# Designing an antibody Fv against a bacterial GIY-YIG domain

The target is a bacterial GIY-YIG domain-containing protein, possibly represented here by just one domain.

Target sequence: MWYVYVLISEMDGRRYIGCSGDLQRRMREHEDGMVASTRARRPLKLIHTEQFGSRIDAMKREKFFKTGKGREFLKLSGF

Starting Fv: VH: EVQLQQSGAELVRPGALVKLSCKASGFIIAKNVTHWVKQRPEQGLEWIGWILAYRGETIYDPRFRGKASITADTSSNTAYLQLSSLTSEDAAVYYCATEVDEGDEFTLYWGQGTTLTVSA VL: DIQMTQSPSSLFASLGGKVTITCKASQDLDDDLAWFQHKPGKGPRLLIHYDDDRAPGIPSRFSGSGSGRDYSFSISNLEPEDIATYYCLQNYGKWTFGGGTKLEIK

The predicted pose of the binder on its target:
């Protein structure tokens, strides 16, 4: 089971979008400063998740959220 | 211009202590994670640890606990690596590297390296 | 602890050619992998992060791919300036480096 997730940095107000096969482990890693791109941006808040049966589908969704249209979708959805 | 400028080469005696510096320009070192890395020719690259000064966080590879101390000085925008009880095993080139998030872009800036020589 | 196995340890290639370097991790990395160029007497230079994202200012002839445990890095249209040692880096929590690949060009 694969997840796409969106975090919001309480420090800078910007999103982080990621993909993981183990969401709980990945959230602990972000919280503990183990992820390079977010360790300096803590605290982080999980604001959105989507679940996928395959890694490939999760990765496609992650890439979509990193596009201009994906960011617009997240903004309009309240994320 | 964003850069990390490391202090010059050091020649030290066994058993001594040395403090290497890594000065940042173009970003605030205290708000970014700075790593220290050791390189010996036959050993490749070895990660020493990192510091994130604004959160008061420092993490070390176990191999360097008791050997290395990483600090940062916000007023001079400089990170430091202190190495104690020097031996020939400590002779290496030392690099600093800072993780910088520029909006949607993550990047990593490296210093030019500092050569440490330990005399017999 | 994560181990990074980088292959090959050295490469010999022709100008204008293409080379591929691989790194295998002992566990899944969630794409937390970077590639660096290192030349003697200079600081290392980030080329690729998140397995396939080029760092700012890096030409498109440098590319990365892979996922899970298996990652690849390629340089196409080789130039003399590409003579260097290349490393993969697992940049998750603690850093773990691959053993390096020394590239020589004739």
């Amino acid at each position: 089971m694969w997840y796409v997730y969106v975090l919001i940095s309480e420090m800078d107000g910007r999103r982080y979008i990621g993909c993981s096969g183990d969401l709980q482990r990945r959230m602990r890693e972000h919280e503990d400063g183990m992820v390079a791109s977010t360790r300096a941006r803590r605290p982080l808040k999980l604001i959105h998740t989507e679940q996928f049966g395959s890694r490939i589908d999760a990765m496609k969704r992650e890439k979509f959220f990193k596009t201009g249209k994906g960011r617009e979708f997240l903004k309009l959805s309240g994320f | 211009e964003v850069q990390l400028q490391q202090s010059g080469a050091e020649l030290v005696r066994p058993g001594a202590l040395v403090k290497l510096s890594c000065k940042a320009s173009g970003f605030i070192i205290a708000k970014n994670v700075t790593h220290w890395v050791k390189q010996r020719p036959e050993q490749g690259l070895e990660w020493i640890g990192w510091i994130l000064a604004y959160r008061g966080e420092t993490i070390y590879d176990p191999r360097f606990r008791g050997k290395a101390s990483i600090t940062a000085d916000t007023s001079s925008n400089t990170a430091y690596l202190q190495l104690s009880s020097l031996t020939s095993e400590d002779a290496a080139v030392y690099y600093c590297a800072t993780e910088v998030d520029e909006g949607d872009e993550f990047t990593l800036y490296w210093g030019q390296g500092t050569t440490l020589t330990v005399s017999a | 602890d994560i181990q990074m196995t980088q292959s090959p340890s050295s490469l010999f290639a022709s100008l204008g050619g293409k080379v591929t370097i691989t790194c295998k991790a002992s566990q899944d990395l969630d794409d937390d992998l970077a590639w660096f160029q290192h030349k003697p007497g200079k600081g290392p230079r980030l080329l690729i992060h998140y397995d396939d994202d080029r760092a700012p200012g890096i030409p498109s002839r440098f590319s990365g791919s892979g996922s899970g445990r298996d990652y690849s890095f390629s340089i196409s249209n080789l130039e003399p300036e590409d003579i260097a040692t290349y490393y993969c880096l697992q940049n998750y929590g603690k850093w773990t480096f691959g053993g390096g690949t020394k590239l020589e060009i004739k």

The site centers on a target loop spanning Gly33 to Pro43. Around it lie Met11 and Asp12 in another loop, Arg14 to Tyr16 in a strand, and the helical Arg26 and Glu29.

All structures and binding changes here are computed predictions, not observations. Binder residues are marked VH or VL and numbered sequentially along each chain, and unmarked residues belong to the target. Each step is compared with the baseline, the best design so far.

## Around Ala36 and Arg39

Q: Step 1 combines VH E99D and VH D104G. VH Glu99 rests against Ala36 and Arg39, forming a salt bridge with the arginine, while VH Asp104 pairs with Arg71. Is the predicted effect on binding a gain, a loss or neutral?

A: A loss. The variant cannot be placed reliably, so its contacts are unknown. Aspartate may be too short to reach Arg39, and glycine cannot form a salt bridge, but either change could be responsible.

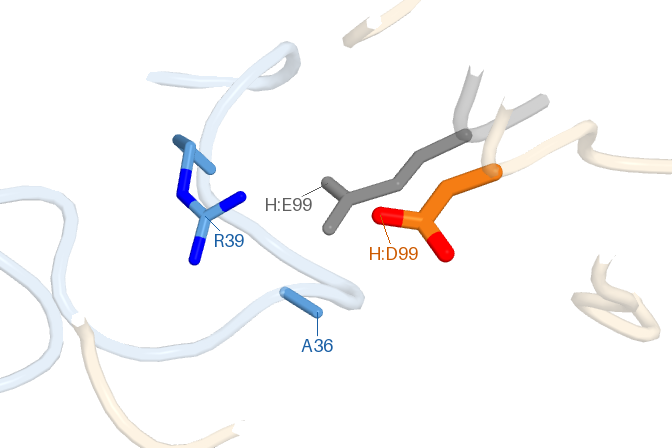
VH E99D is shown beside target Ala36 and Arg39, with the old side chain gray, the new one orange and target residues blue. Each close-up shows one of several predicted models, with close polar atoms joined by dashes; a bond that most other predictions lack is treated as absent in the text.

Q: Step 2 makes VH H35K and VL Y92T. VH His35 grazes Arg39, and VL Tyr92 lies against Glu29 and hydrogen-bonds to it. Is this bad news for predicted binding?

A: Yes, predicted binding suffers, and the binding geometry is uncertain. Lysine may bring an unwelcome positive charge near Arg39, and threonine probably cannot cover the surface that a ring does.

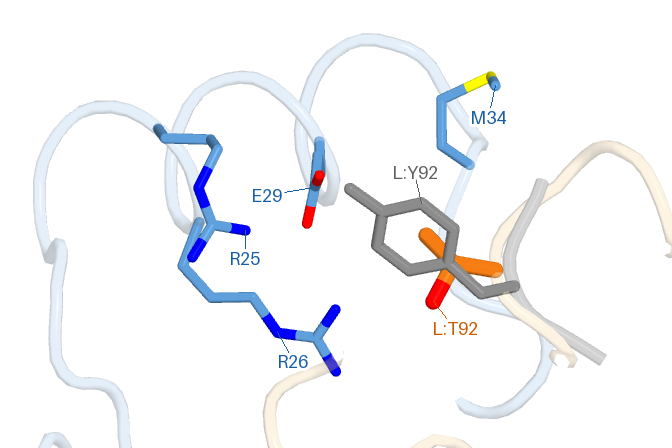
VL Y92T is shown with target Arg25, Arg26, Glu29 and Met34.

Q: Step 3 is VL N91F alone. VL Asn91 makes only light contact with Ala36 and Arg39. Is stronger binding expected?

A: No, it is expected to weaken. No dependable structure emerges, but a large, rigid ring may fit poorly this close to the target loop.

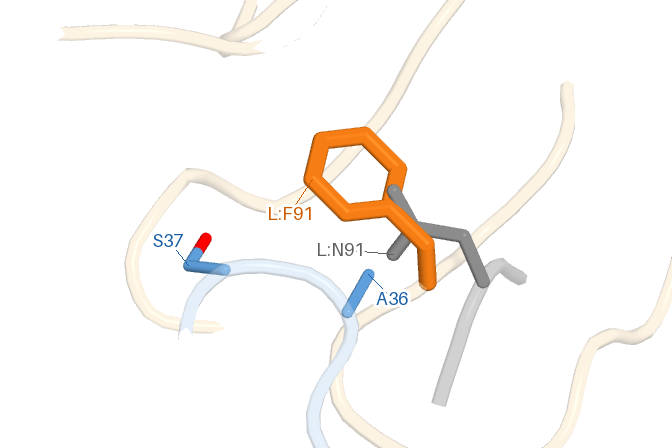
VL N91F is shown near target Ala36 and Ser37.

## The flanks of the site

Q: Step 4 is VL D32E. VL Asp32 forms a salt bridge with Arg26. Does the variant gain or lose predicted affinity, and why?

A: It gains predicted affinity, and VL D32E enters the baseline. VL Glu32 makes the same salt bridge, so the contacts alone do not explain the gain. One extra methylene may let the charges meet more comfortably.

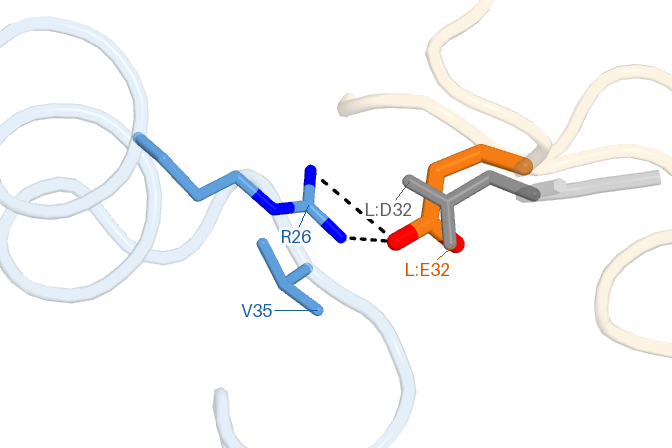
VL D32E is shown with target Arg26 and Val35.

Q: Step 5 pairs VH L52Q with VL Y50F. VH Leu52 sits against Ala40, and VL Tyr50 brushes Tyr16, Cys19, Glu62 and Lys66. Is the prediction a gain, a loss or neutral?

A: A loss, with no trustworthy arrangement of the complex. Polar glutamine may suit the Ala40 methyl group less well than leucine does, though removing the tyrosine hydroxyl could also matter.

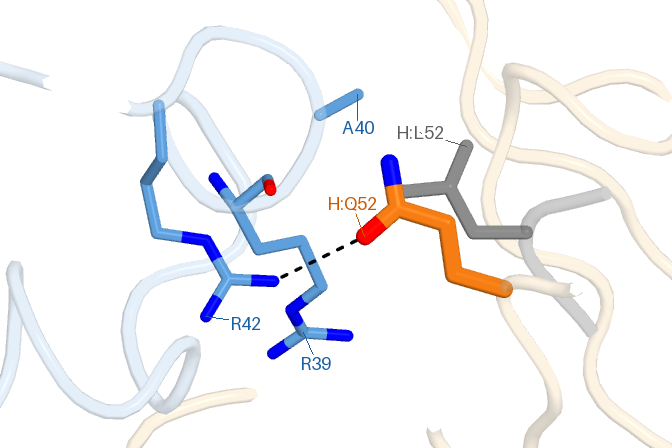
VH L52Q is shown with target Arg39, Ala40 and Arg42.

Q: Step 6 makes VH R55P and VH D104E. VH Arg55 lies along Arg42 despite their like charges and hydrogen-bonds to its backbone. VH Asp104 pairs with Arg71. Does this spell trouble for predicted binding?

A: Yes, predicted binding falls sharply, and the Fv's position is unresolved. Proline cannot donate that hydrogen bond and may distort CDR-H2. The glutamate looks milder but is not tested alone.

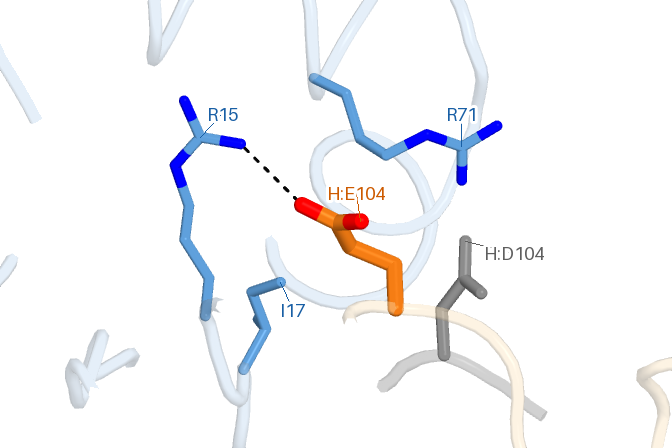
VH D104E is shown with target Arg15, Ile17 and Arg71.

Q: Step 7 combines VH R55K and VH D101E. VH Arg55 has those same contacts with Arg42, and VH Asp101 forms a salt bridge with Arg41. Is binding predicted to exceed the baseline's?

A: No, it is predicted to weaken, and the new contacts cannot be read with confidence. Both substitutions conserve charge, which suggests that shape or reach matters at one or both positions.

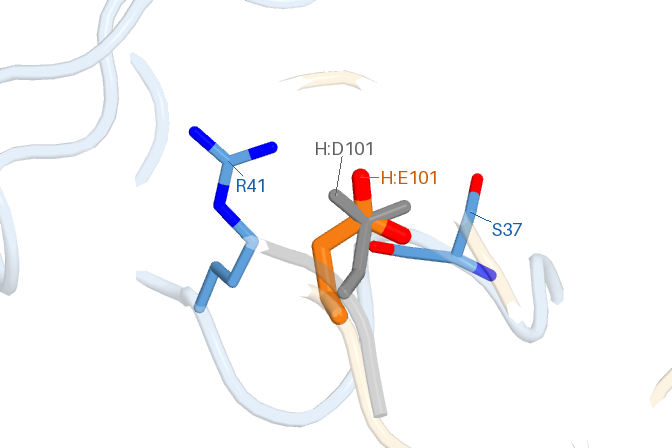
VH D101E is shown with target Ser37 and Arg41.

## Polar contacts around the rim

Q: Step 8 makes VH D101T and VL Y92F. VH Asp101 pairs with Arg41. VL Tyr92 hydrogen-bonds to Arg25 and Glu29 and lies against Glu29 and Met34. What happens to predicted affinity, and why?

A: Predicted affinity rises, and both substitutions carry forward. VH Thr101 gives up the salt bridge and just reaches Ser37, while VL Phe92 keeps the ring contacts without the hydrogen bonds. Polar groups must shed water to bind, so the lost interactions may have barely repaid that cost. The credit cannot be split between the two changes.

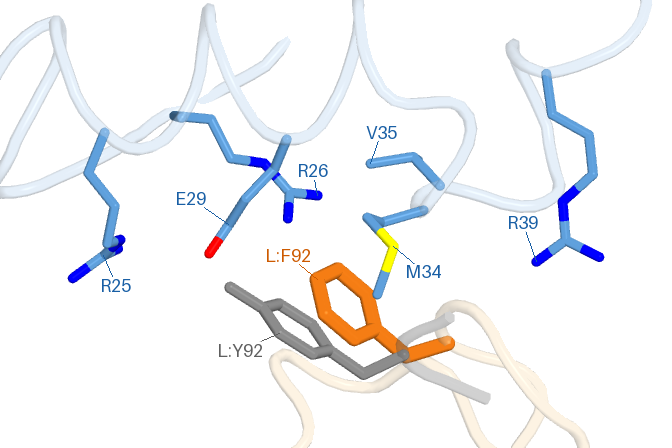
VL Y92F is shown with target residues including Arg25, Glu29 and Met34.

Q: Step 9 pairs VH N32Y with VH G103N. VH Asn32 skims Ala40, and VH Gly103 skims Arg14. Is the predicted result a gain, a loss or neutral?

A: A loss. VH Tyr32 finds no lasting partner, although VH Asn103 adds a hydrogen bond to Arg14. The contacts leave the decline unexplained, but CDR-H3 may need the backbone freedom of glycine.

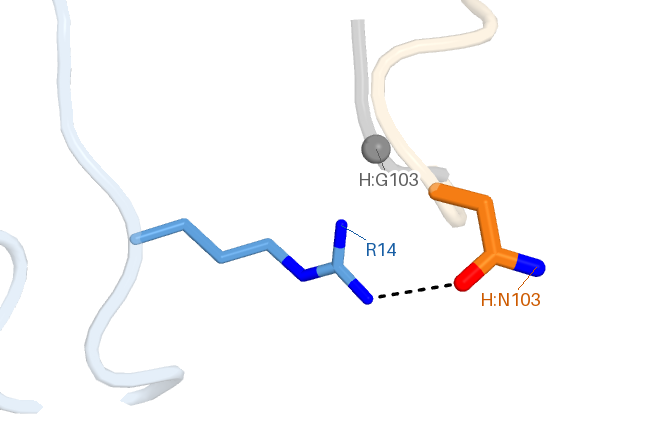
VH G103N is shown with target Arg14.

Q: Step 10 is VL D30E. VL Asp30 forms a salt bridge with Arg26. Is this bad news for predicted binding?

A: No, predicted binding is about the same, and the baseline stays. VL Glu30 pairs with Arg25 instead and hydrogen-bonds to Ser20, while VL Tyr50 gains a hydrogen bond to Glu62. These rim interactions seem largely interchangeable.

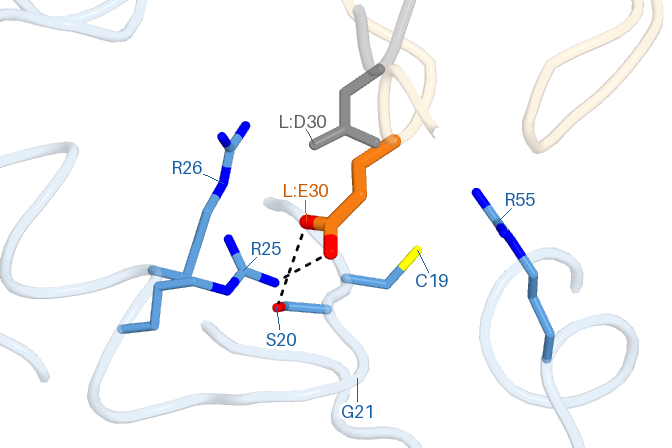
VL D30E is shown with target residues including Ser20, Arg25 and Arg26.

Q: Step 11 combines VH Y54R and VL D30V. VH Tyr54 leans on Met11 and hydrogen-bonds to the backbone of Ala40 and Arg42. VL Asp30 pairs with Arg26. Is stronger binding predicted?

A: Yes, stronger binding is predicted, and both join the baseline. VH Arg54 retains all of the tyrosine's contacts, while VL Val30 only grazes Arg26. VL Glu32 also loses its salt bridge with Arg26, and VH Arg55 its hydrogen bond to Arg42. Arginine may meet the backbone carbonyls at better angles, but the contacts do not account for the gain, and neither substitution is isolated.

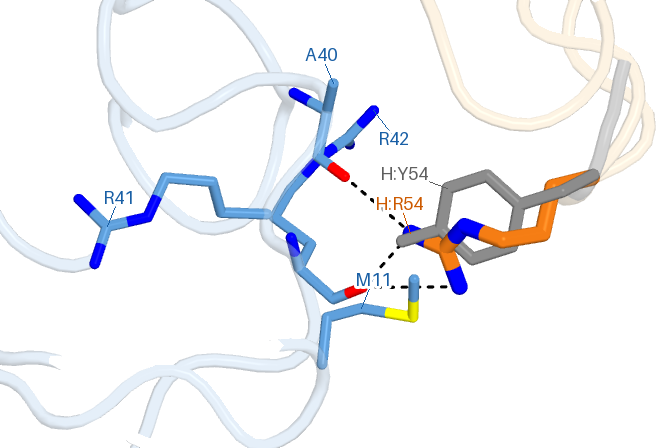
VH Y54R is shown with target Met11, Ala40, Arg41 and Arg42.

## Along the Gly33 to Pro43 loop

Q: Step 12 makes VH W50Q and VH D104W. VH Trp50 presses against Arg39, and VH Asp104 now makes only marginal contact with Arg71. Is affinity expected to be gained or lost, and why?

A: A large loss is expected. VH Gln50 hardly reaches Arg39, whereas VH Trp104 settles against Ile17, Lys66 and Arg71. An indole is a good partner for arginine, and new peripheral contacts may not make up for its removal. The added bulk could also be harmful itself.

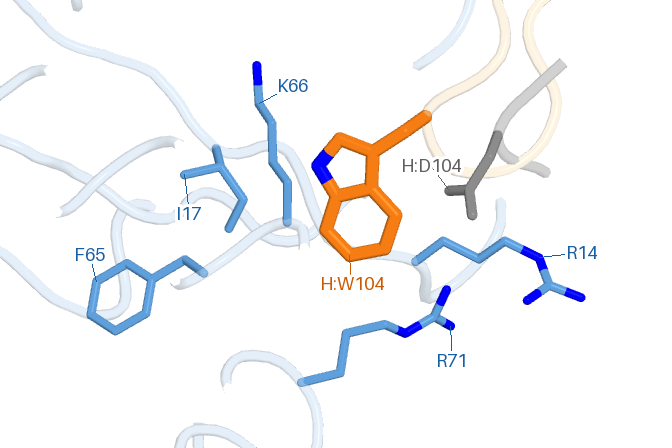
VH D104W is shown with target residues including Ile17, Lys66 and Arg71.

Q: Step 13 pairs VH R55W with VL F92A. VH Arg55 lies along the like-charged Arg42, and VL Phe92 covers Glu29 and Met34. Is the prediction a gain, a loss or neutral?

A: A large loss. VH Trp55 contacts Ala40 instead, and neighboring VH Arg54 loses both hydrogen bonds to the target backbone. VL Ala92 makes a backbone hydrogen bond to Arg39 but gives up the ring contacts. Two separate anchors appear to be damaged at once.

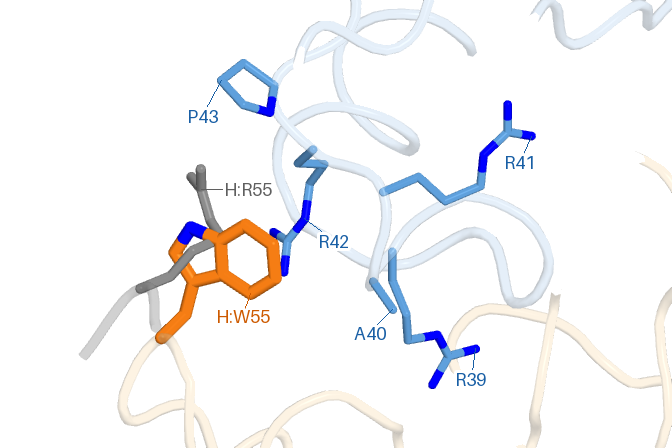
VH R55W is shown with target Arg39 through Pro43.

Q: Step 14 makes VH R54N and VH D104G. VH Arg54 touches Met11 and hydrogen-bonds to the backbone of Ala40 and Arg42, while VH Asp104 brushes Arg71. Does predicted binding suffer?

A: Yes, it suffers. VH Asn54 loses both hydrogen bonds and scarcely meets Met11, and VH Gly104 has no stable contact. Asparagine is probably too short for a gap that tyrosine and arginine both span, though the glycine may contribute.

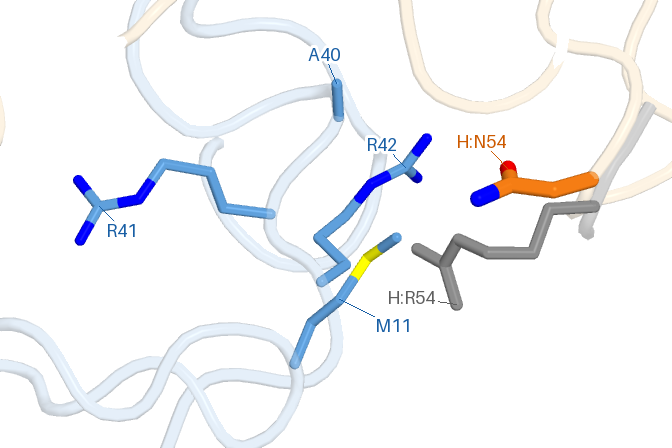
VH R54N is shown with target Met11, Ala40, Arg41 and Arg42.

Q: Step 15 combines VH F106L and VL N91L. VH Phe106 only skims Ala36, while VL Asn91 now sits against it. Is binding predicted to be stronger than the baseline's?

A: Yes, it is predicted to strengthen, and both are kept. The two leucines close around Ala36, and the backbone of VL Leu91 hydrogen-bonds to Arg39. VH Val33 gains contact with Ala40, while VL Tyr50 loses contact with Ser37. Flexible aliphatic side chains may fit this alanine better than rings do, consistent with the earlier VL N91F result.

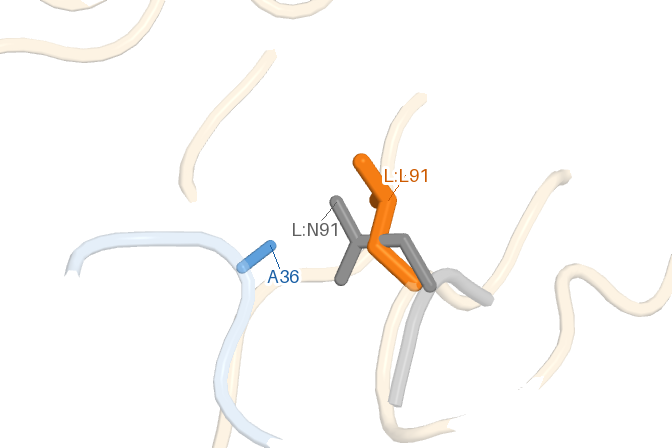
VL N91L is shown with target Ala36.

## The whole interface

The best design comes from step 15 and carries VH Y54R, D101T and F106L with VL D30V, D32E, N91L and Y92F. It is predicted to bind far better than the starting Fv, and its interface is modelled with confidence.

Final Fv: VH: EVQLQQSGAELVRPGALVKLSCKASGFIIAKNVTHWVKQRPEQGLEWIGWILARRGETIYDPRFRGKASITADTSSNTAYLQLSSLTSEDAAVYYCATEVTEGDELTLYWGQGTTLTVSA VL: DIQMTQSPSSLFASLGGKVTITCKASQDLVDELAWFQHKPGKGPRLLIHYDDDRAPGIPSRFSGSGSGRDYSFSISNLEPEDIATYYCLQLFGKWTFGGGTKLEIK

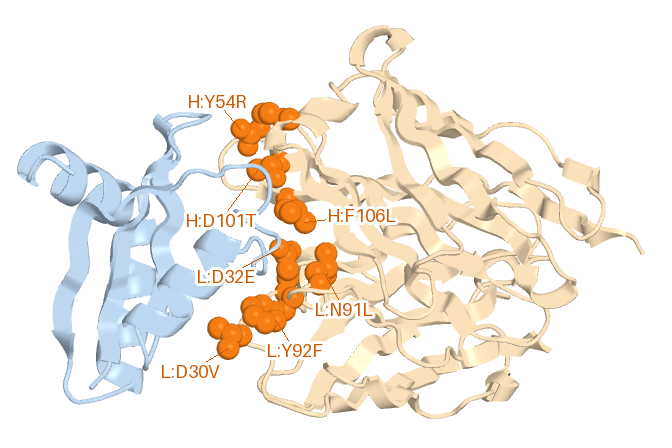
The final complex is shown with the target pale blue, the binder pale orange and side chains that differ from the start as orange spheres.

## What the predictions favor

The predictions favor a close fit around the target's central loop. Arg39 is held by aromatic VH Trp50, acidic VH Glu99, VH Val33 and the backbone of VL Leu91 and Gly93. The small Ala36 and Ala40 suit aliphatic partners: leucines at VH 106 and VL 91 for the first, and VH Val33 and Leu52 for the second.

At one end of the loop, Met34 and nearby Glu29 favor a ring at VL 92, with no need for a hydroxyl, and VL Gly93 bonds to the Met34 backbone. At the other end, VH 54 needs a long hydrogen-bond donor that reaches the Ala40 and Arg42 backbone. Arg42 is flanked by VH Glu57 and VH Arg55, and every variant replacing that binder arginine fares worse despite the nearby like charge.

Although the site is rich in arginine, not every one needs an acid. VL Asp31 pairs with Arg26 in the final model, but neutral residues serve at VL 30 and at VH 101, which rests against Arg41.

The predictions argue against phenylalanine at VL 91 and, less firmly because those substitutions come in pairs, against shortening VH 50, 54 or 99 or VL 92. Extra contacts at the rim are not in themselves a sign of better predicted binding.